Substitutions in a minibinder against a DALR anticodon-binding domain

The target is the DALR anticodon-binding domain-containing protein from Marinicrinis lubricantis.

Target sequence: MSGRQGIGIKIHDLIERMESVIEQARSEHAGMSSKELATAAIRYYLLRFHLHTEVVFDLQQATEITGNTGVYVMYAHARAVSILNKARELGIQPSTIPNMPELKMEEVALLRHLSAWQETLYSASRQLAPHILCGYAYELAGLFNNFYANCPILKADDQHRTFRVWLTSKFQAILGDALHVLGLPAPERM

Starting minibinder: MEFEFSEEELSSFSEEAKKFFEEFKKLAHRFSEETAIVLKVLLKQLVGSGYLEEAKEIFRRRYR

Here is the predicted structure of the unmutated complex.
């Protein structure tokens, strides 16, 4: 890292650039500000590198909002919260394990990854390798988005709806834990 | 932590599957409550679909 003056100026410029990209992409301005999201996204970008890897800044990559990015992961968390809030308004609470319906492959894939959280946290902790948690969070968010796209949650029949709301609650909790360990916000709205 | 199965569920499992779930039940305290619940749901799905050996392998990998 360069001296205090140089790093501070360049980081501020990165944050401002990311803020602008996020501001242009948002359709809503509720919850976290574009600056708060930008700061978190830059932190996520820096965490993706292996601890001992030389970091070469690519300004264009550092300000992306697609793919393995902090914006992508945080948005998945906010989506889950939105679904759970709407479920609550409908009187559906994810408090216990429901009777299991026949599960789709997307539901099983999400369950598999969720079940690996504790082992993944242990592995990242032993290796002092936060990029492992970034990879976990990225894959988890992708699996949730795939589930969301292929498995109606709130419009499903009662048995599937109850299970899918429960599954969404476990996704929200575990992704929230991953974000927390990474020192990132777990936004409820974006 | 609740890991009980109904009599109907138990009657549908092979004897090997029942032994597996008894082992899981004994070792479930090793996991956080949230992880244990997710794992129980996954393992129940896999065993009920005829994938007992996969369920055993996943449990071994998660149990540390």
């Amino acid at each position: 890292m360069s001296g205090r003056q140089g790093i501070g100026i360049k980081i501020h410029d990165l944050i401002e650039r990311m803020e602008s990209v996020i501001e242009q992409a948002r359709s809503e301005h509720a919850g976290m500000s574009s600056k708060e999201l930008a700061t978190a996204a830059i932190r996520y970008y820096l965490l993706r590198f292996h601890l001992h890897t030389e970091v070469v800044f690519d300004l264009q990559q550092a300000t992306e909002i697609t793919g393995n990015t902090g914006v992508y992961v945080m948005y998945a968390h906010a989506r889950a919260v939105s679904i759970l809030n709407k479920a609550r308004e409908l009187g559906i609470q994810p408090s216990t394990i429901p009777n299991m319906p026949e599960l789709k492959m997307e539901e099983v894939a999400l369950l598999r990854h969720l079940s690996a959280w504790q082992e993944t946290l242990y592995s990242a902790s032993r290796q002092l390798a936060p990029h492992i948690l970034c990879g976990y969070a990225y894959e988890l968010a992708g699996l949730f988005n795939n589930f969301y796209a292929n498995c109606p949650i709130l419009k499903a029949d009662d048995q599937h709806r109850t299970f899918r709301v429960w599954l969404t609650s476990k996704f929200q909790a575990i992704l929230g834990d991953a974000l927390h360990v990474l020192g990132l916000p777990a936004p409820e709205r974006m | 932590m609740e890991f009980e199965f109904s009599e109907e569920e138990l009657s549908s499992f092979s004897e090997e599957a029942k032994k597996f779930f008894e082992e899981f039940k004994k070792l479930a305290h090793r996991f956080s409550e949230e992880t244990a619940i997710v794992l129980k749901v996954l393992l129940k799905q896999l065993v009920g679909s005829g994938y007992l050996e996969e369920a055993k392998e996943i449990f071994r990998r998660r149990y540390r």

All structures and outcomes here are computed predictions, untested by experiment.

The template, meaning the best design so far, is initially the starting minibinder. What does K26S/T35V do to it? Binder K26, in helix 2, has no steady target contact, while T35, in helix 3, rests against target Q118. The pair is predicted to impair binding and is dropped. S26 makes no steady contact either, V35 adds target S115 and W117, and binder Q45 loses target M100. These contacts do not clearly explain the loss.

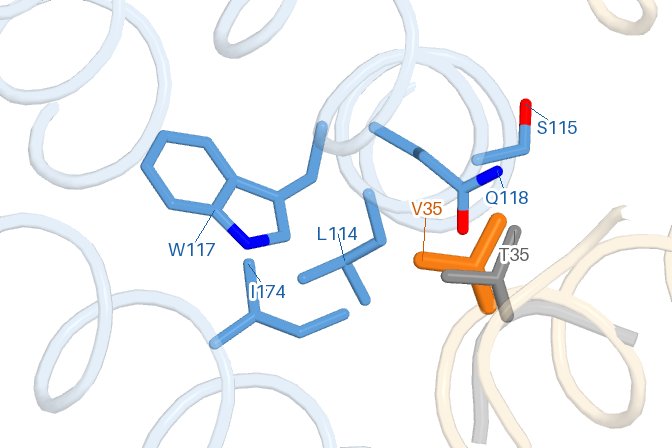
T35V beside target S115, W117 and Q118, with the old side chain gray, the new one orange and target residues blue. Throughout, dashed lines are the polar contacts of just the one model drawn; some don't hold up in repeat predictions, and the text doesn't count them.

How does F31M/R61K fare? Binder loop residue F31 leans on target Q118, and R61, in helix 4, forms a salt bridge with target E119. Predicted binding is sharply reduced, and the variant cannot be placed reliably. Methionine may support the loop less well than a rigid ring, or lysine may pair less well with E119.

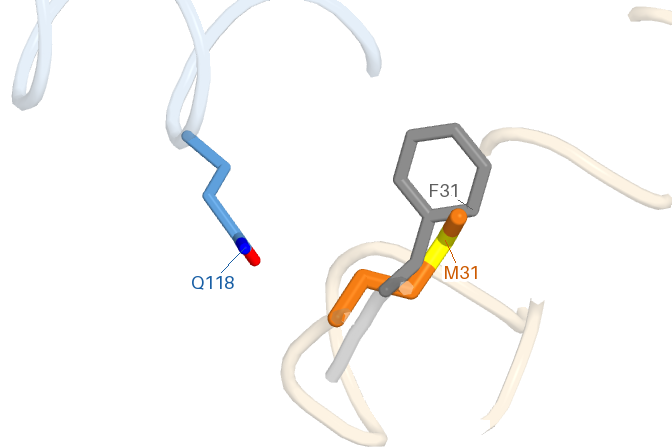
F31M beside target Q118.

What if helix 3 takes I37V/L39V? Binder I37 contacts target I97 and W166, while L39 only grazes target S115. The result is a large predicted loss. V37 keeps W166 but loses I97. V39 and binder Y63 engage S115, but binder R62 loses part of its hold there and L42 leaves target L111. Shorter side chains may seat the helix less snugly.

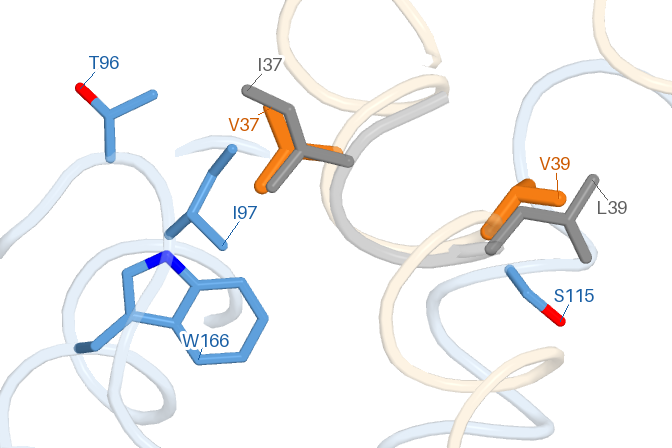
I37V and L39V with target I97, S115 and W166.

What follows from Q45R/R62G? Binder Q45, in helix 3, lies against target M100 and L103. R62, in helix 4, hydrogen-bonds to target S115 and the backbone of R112 and S115, touches A116 and forms a salt bridge with E119. Affinity is expected to fall steeply, and no dependable complex emerges. Glycine cannot replace arginine's polar network, a likely cause, though R45 may contribute.

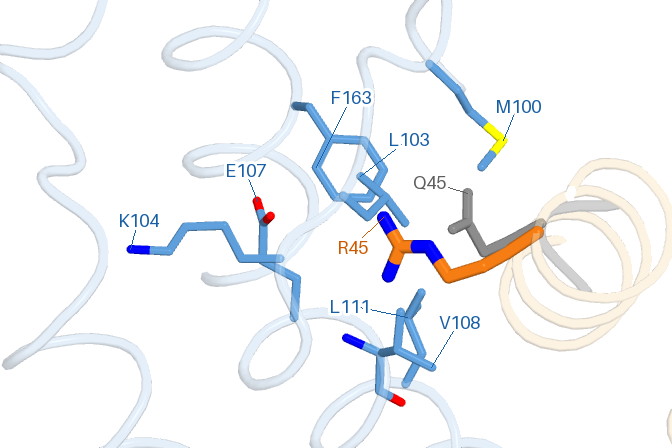
Q45R, overlaid on the template's pose, near target M100 and L103.

How does the template respond to F31Q/E34L? Binder F31 touches target Q118, and E34, in helix 3, pairs with target K170. The predicted effect is strongly negative, with the binding mode uncertain. Leucine cannot form the salt bridge and glutamine lacks the aromatic ring, so either could be responsible.

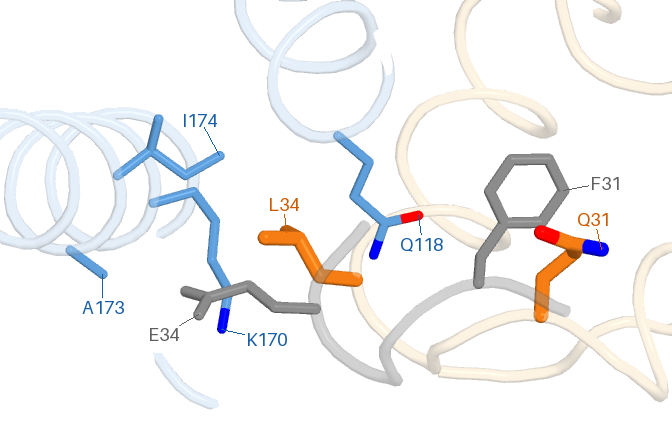
E34L and F31Q with target Q118 and K170.

And R30Y/F31Q? Binder R30, in helix 2, makes a backbone hydrogen bond with target Q118, which F31 also contacts. This trial is predicted to impair binding severely and gives no reliable placement. Both side chains may help shape the turn that meets Q118.

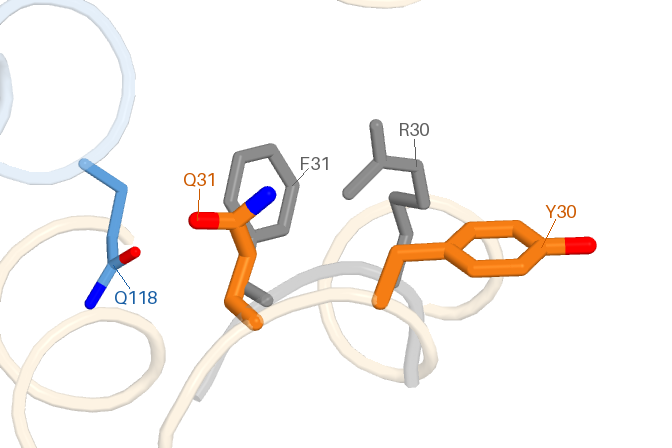
F31Q and R30Y beside target Q118.

What about F31Y/I37S? Binder F31 meets target Q118, and I37 covers target I97 and W166. A large loss is predicted, with no trustworthy arrangement of the chains. Tyrosine retains the ring, so the small, polar serine at a hydrophobic patch is a plausible cause, although the added hydroxyl at 31 could also matter.

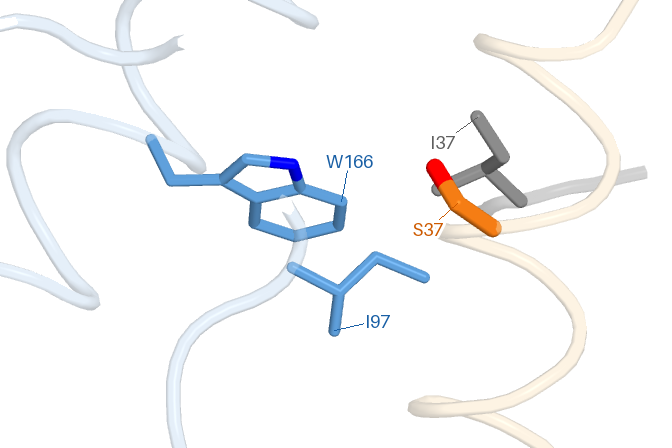
I37S, overlaid on the template's pose, near target I97 and W166.

Where does S32L/Q45K lead? Binder loop residue S32 makes a backbone hydrogen bond with target Q118, and Q45 adjoins target M100 and L103. The pair is expected to reduce affinity greatly, leaving the pose unresolved. Leucine may disturb the turn, while lysine, like arginine earlier, brings charge to a nonpolar surface.

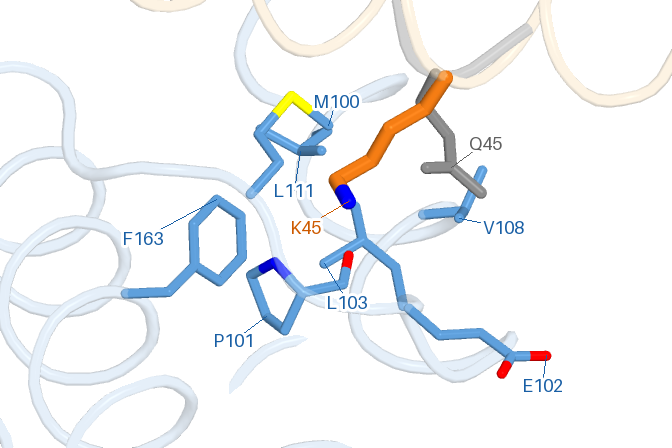
Q45K, overlaid on the template's pose, near target M100 and L103.

What happens with E34D/T35V? Binder E34 forms a salt bridge with target K170, and T35 touches target Q118. Predicted binding is improved, and this variant becomes the template. D34 keeps the salt bridge and nestles against K170 and target I174, despite the nearby negative charge of target D177. V35 meets target S115 and W117, while binder K44 and Q45 lose target M100. Closer packing may explain the gain. T35V accompanied a loss with K26S, so its partner seems to matter, but neither substitution is tried alone.

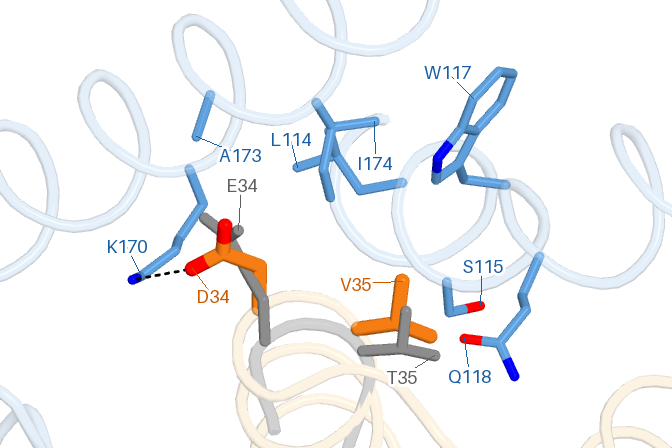
E34D and T35V with target S115, W117, K170 and I174.

What does M1K/K25A do? Neither binder M1, at the N-terminus, nor K25, in helix 2, contacts the target steadily. The pair is predicted to improve binding and is carried forward in the template. K1 and A25 also lack steady contacts, so the interface offers no explanation. Alanine might help stabilize its helix.

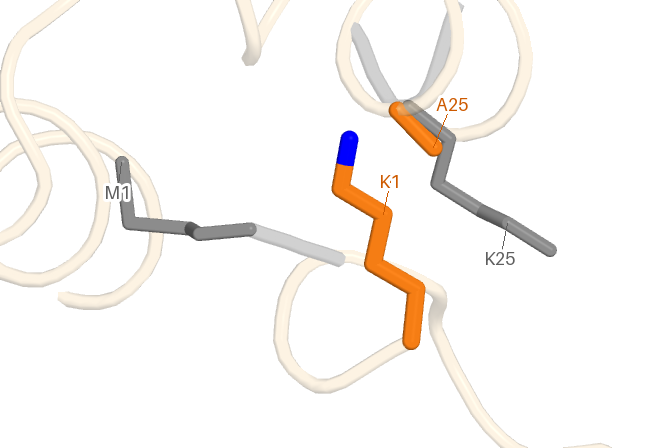
M1K and K25A, with the earlier binder overlaid on the new pose and no target residue near enough to draw.

How does F31M/E54R compare? Binder F31 now only brushes target Q118, and E54, in helix 4, forms a salt bridge with target R112. Predicted binding drops markedly. M31 still brushes Q118, but R54 has no steady partner, the binder shifts, and its I37 loses target W166. Repulsion from R112 is plausible, though F31M also featured in an earlier large predicted loss.

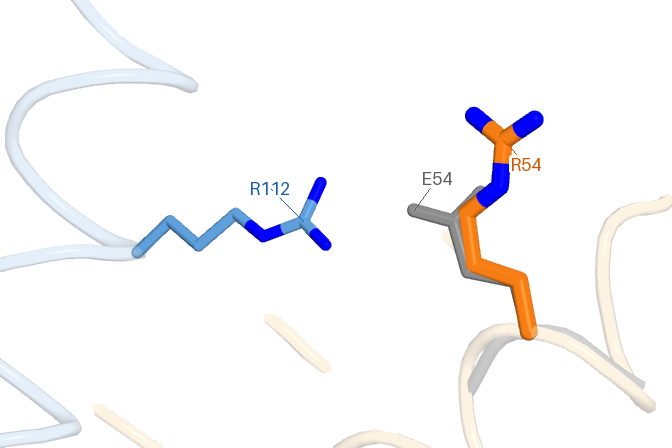
E54R beside target R112.

What comes of S11K/I37E? Binder S11, in helix 1, lacks steady target contacts, whereas I37 now rests on target W166 and K170. The trial brings a heavy predicted loss and no credible pose. Even with K170 nearby, glutamate probably suits the tryptophan surface poorly. Valine, serine and glutamate all offer less hydrophobic surface than isoleucine, though each came with another substitution.

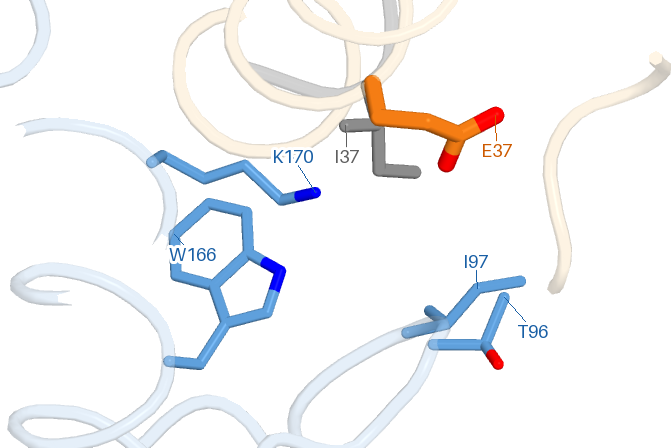
I37E, overlaid on the template's pose, near target W166 and K170.

What is the effect of E2D/L46V? Binder E2, near the N-terminus, skims target T96 and I97, and L46, in helix 3, skims target R112. Predicted binding is essentially unchanged, so the template stays. D2 has no steady contact, and V46 remains marginally in touch with R112. Both positions seem peripheral enough to tolerate modest shortening.

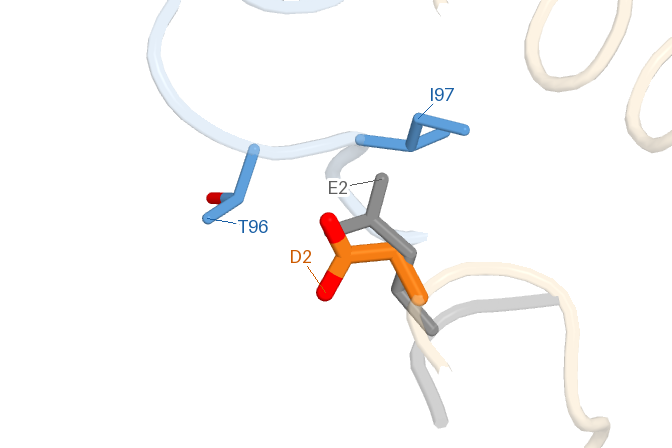
E2D near target T96 and I97.

What about L39R/E54A? Binder L39 lightly touches target S115, and E54 pairs with target R112. Affinity is expected to decline sharply, and the complex cannot be modelled with confidence. Alanine, like arginine, forfeits the salt bridge at 54, while a charge at 39 may disrupt the binder's own packing.

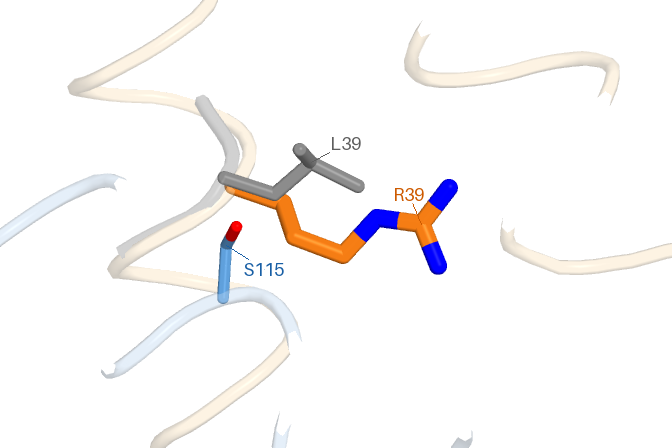
L39R beside target S115.

How does L39D/K40E turn out? In binder helix 3, L39 grazes target S115 and K40 grazes target I97. The predicted effect is strongly negative. D39 gains a hydrogen bond to S115 and E40 still grazes I97, but the pose moves, and binder R62 loses target A116 and its bond to the R112 backbone. With valine, arginine and aspartate all appearing in large predicted losses, leucine may serve a structural role at 39.

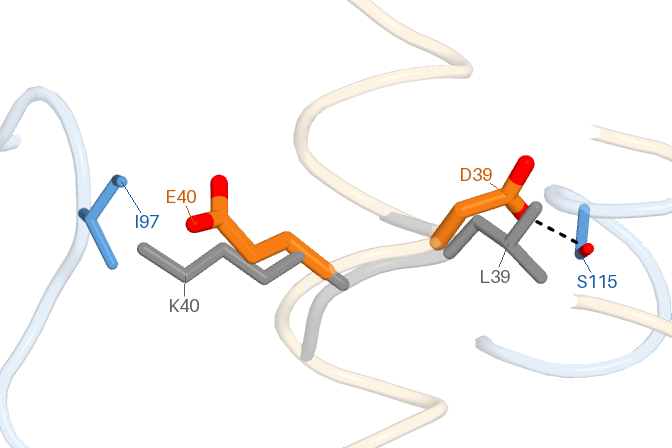
L39D and K40E with target S115 and I97.

The best design overall carries M1K/K25A/E34D/T35V and is predicted to bind better than the start, with a confidently modelled interface.

Final minibinder: KEFEFSEEELSSFSEEAKKFFEEFAKLAHRFSEDVAIVLKVLLKQLVGSGYLEEAKEIFRRRYR

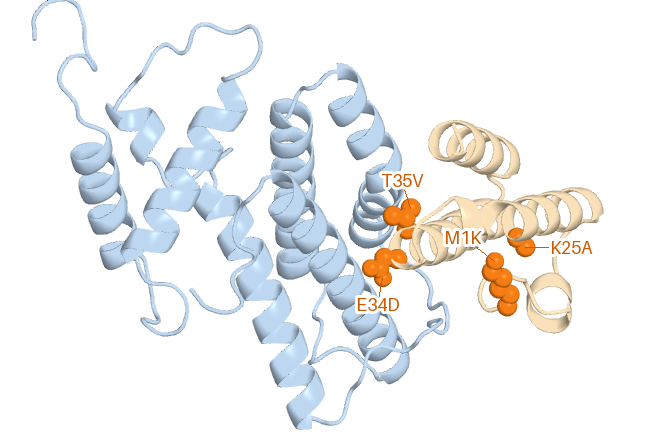
The final complex, with the target pale blue, the binder pale orange and side chains that differ from the start as orange spheres.

The predictions favor a hydrophobic face on binder helix 3, with I37, V38, V41 and L42 covering the target surface around M100, L111, L114, F163 and W166. V35 meets target W117, and uncharged Q45 meets target L103. Around this face, they favor acidic binder residues at 34 and 54, opposite target K170 and R112, and arginines at 61 and 62, opposite target E119. R62 also hydrogen-bonds to target S115 and the nearby backbone, while binder R30 and S32 hold target Q118 through backbone hydrogen bonds.

Because substitutions came in pairs, individual effects remain inferences. Still, the predictions argue against shrinking or charging binder I37 and L39, replacing F31, placing a positive charge at 45, or giving up the salt bridges, even where a substitution offers a new contact.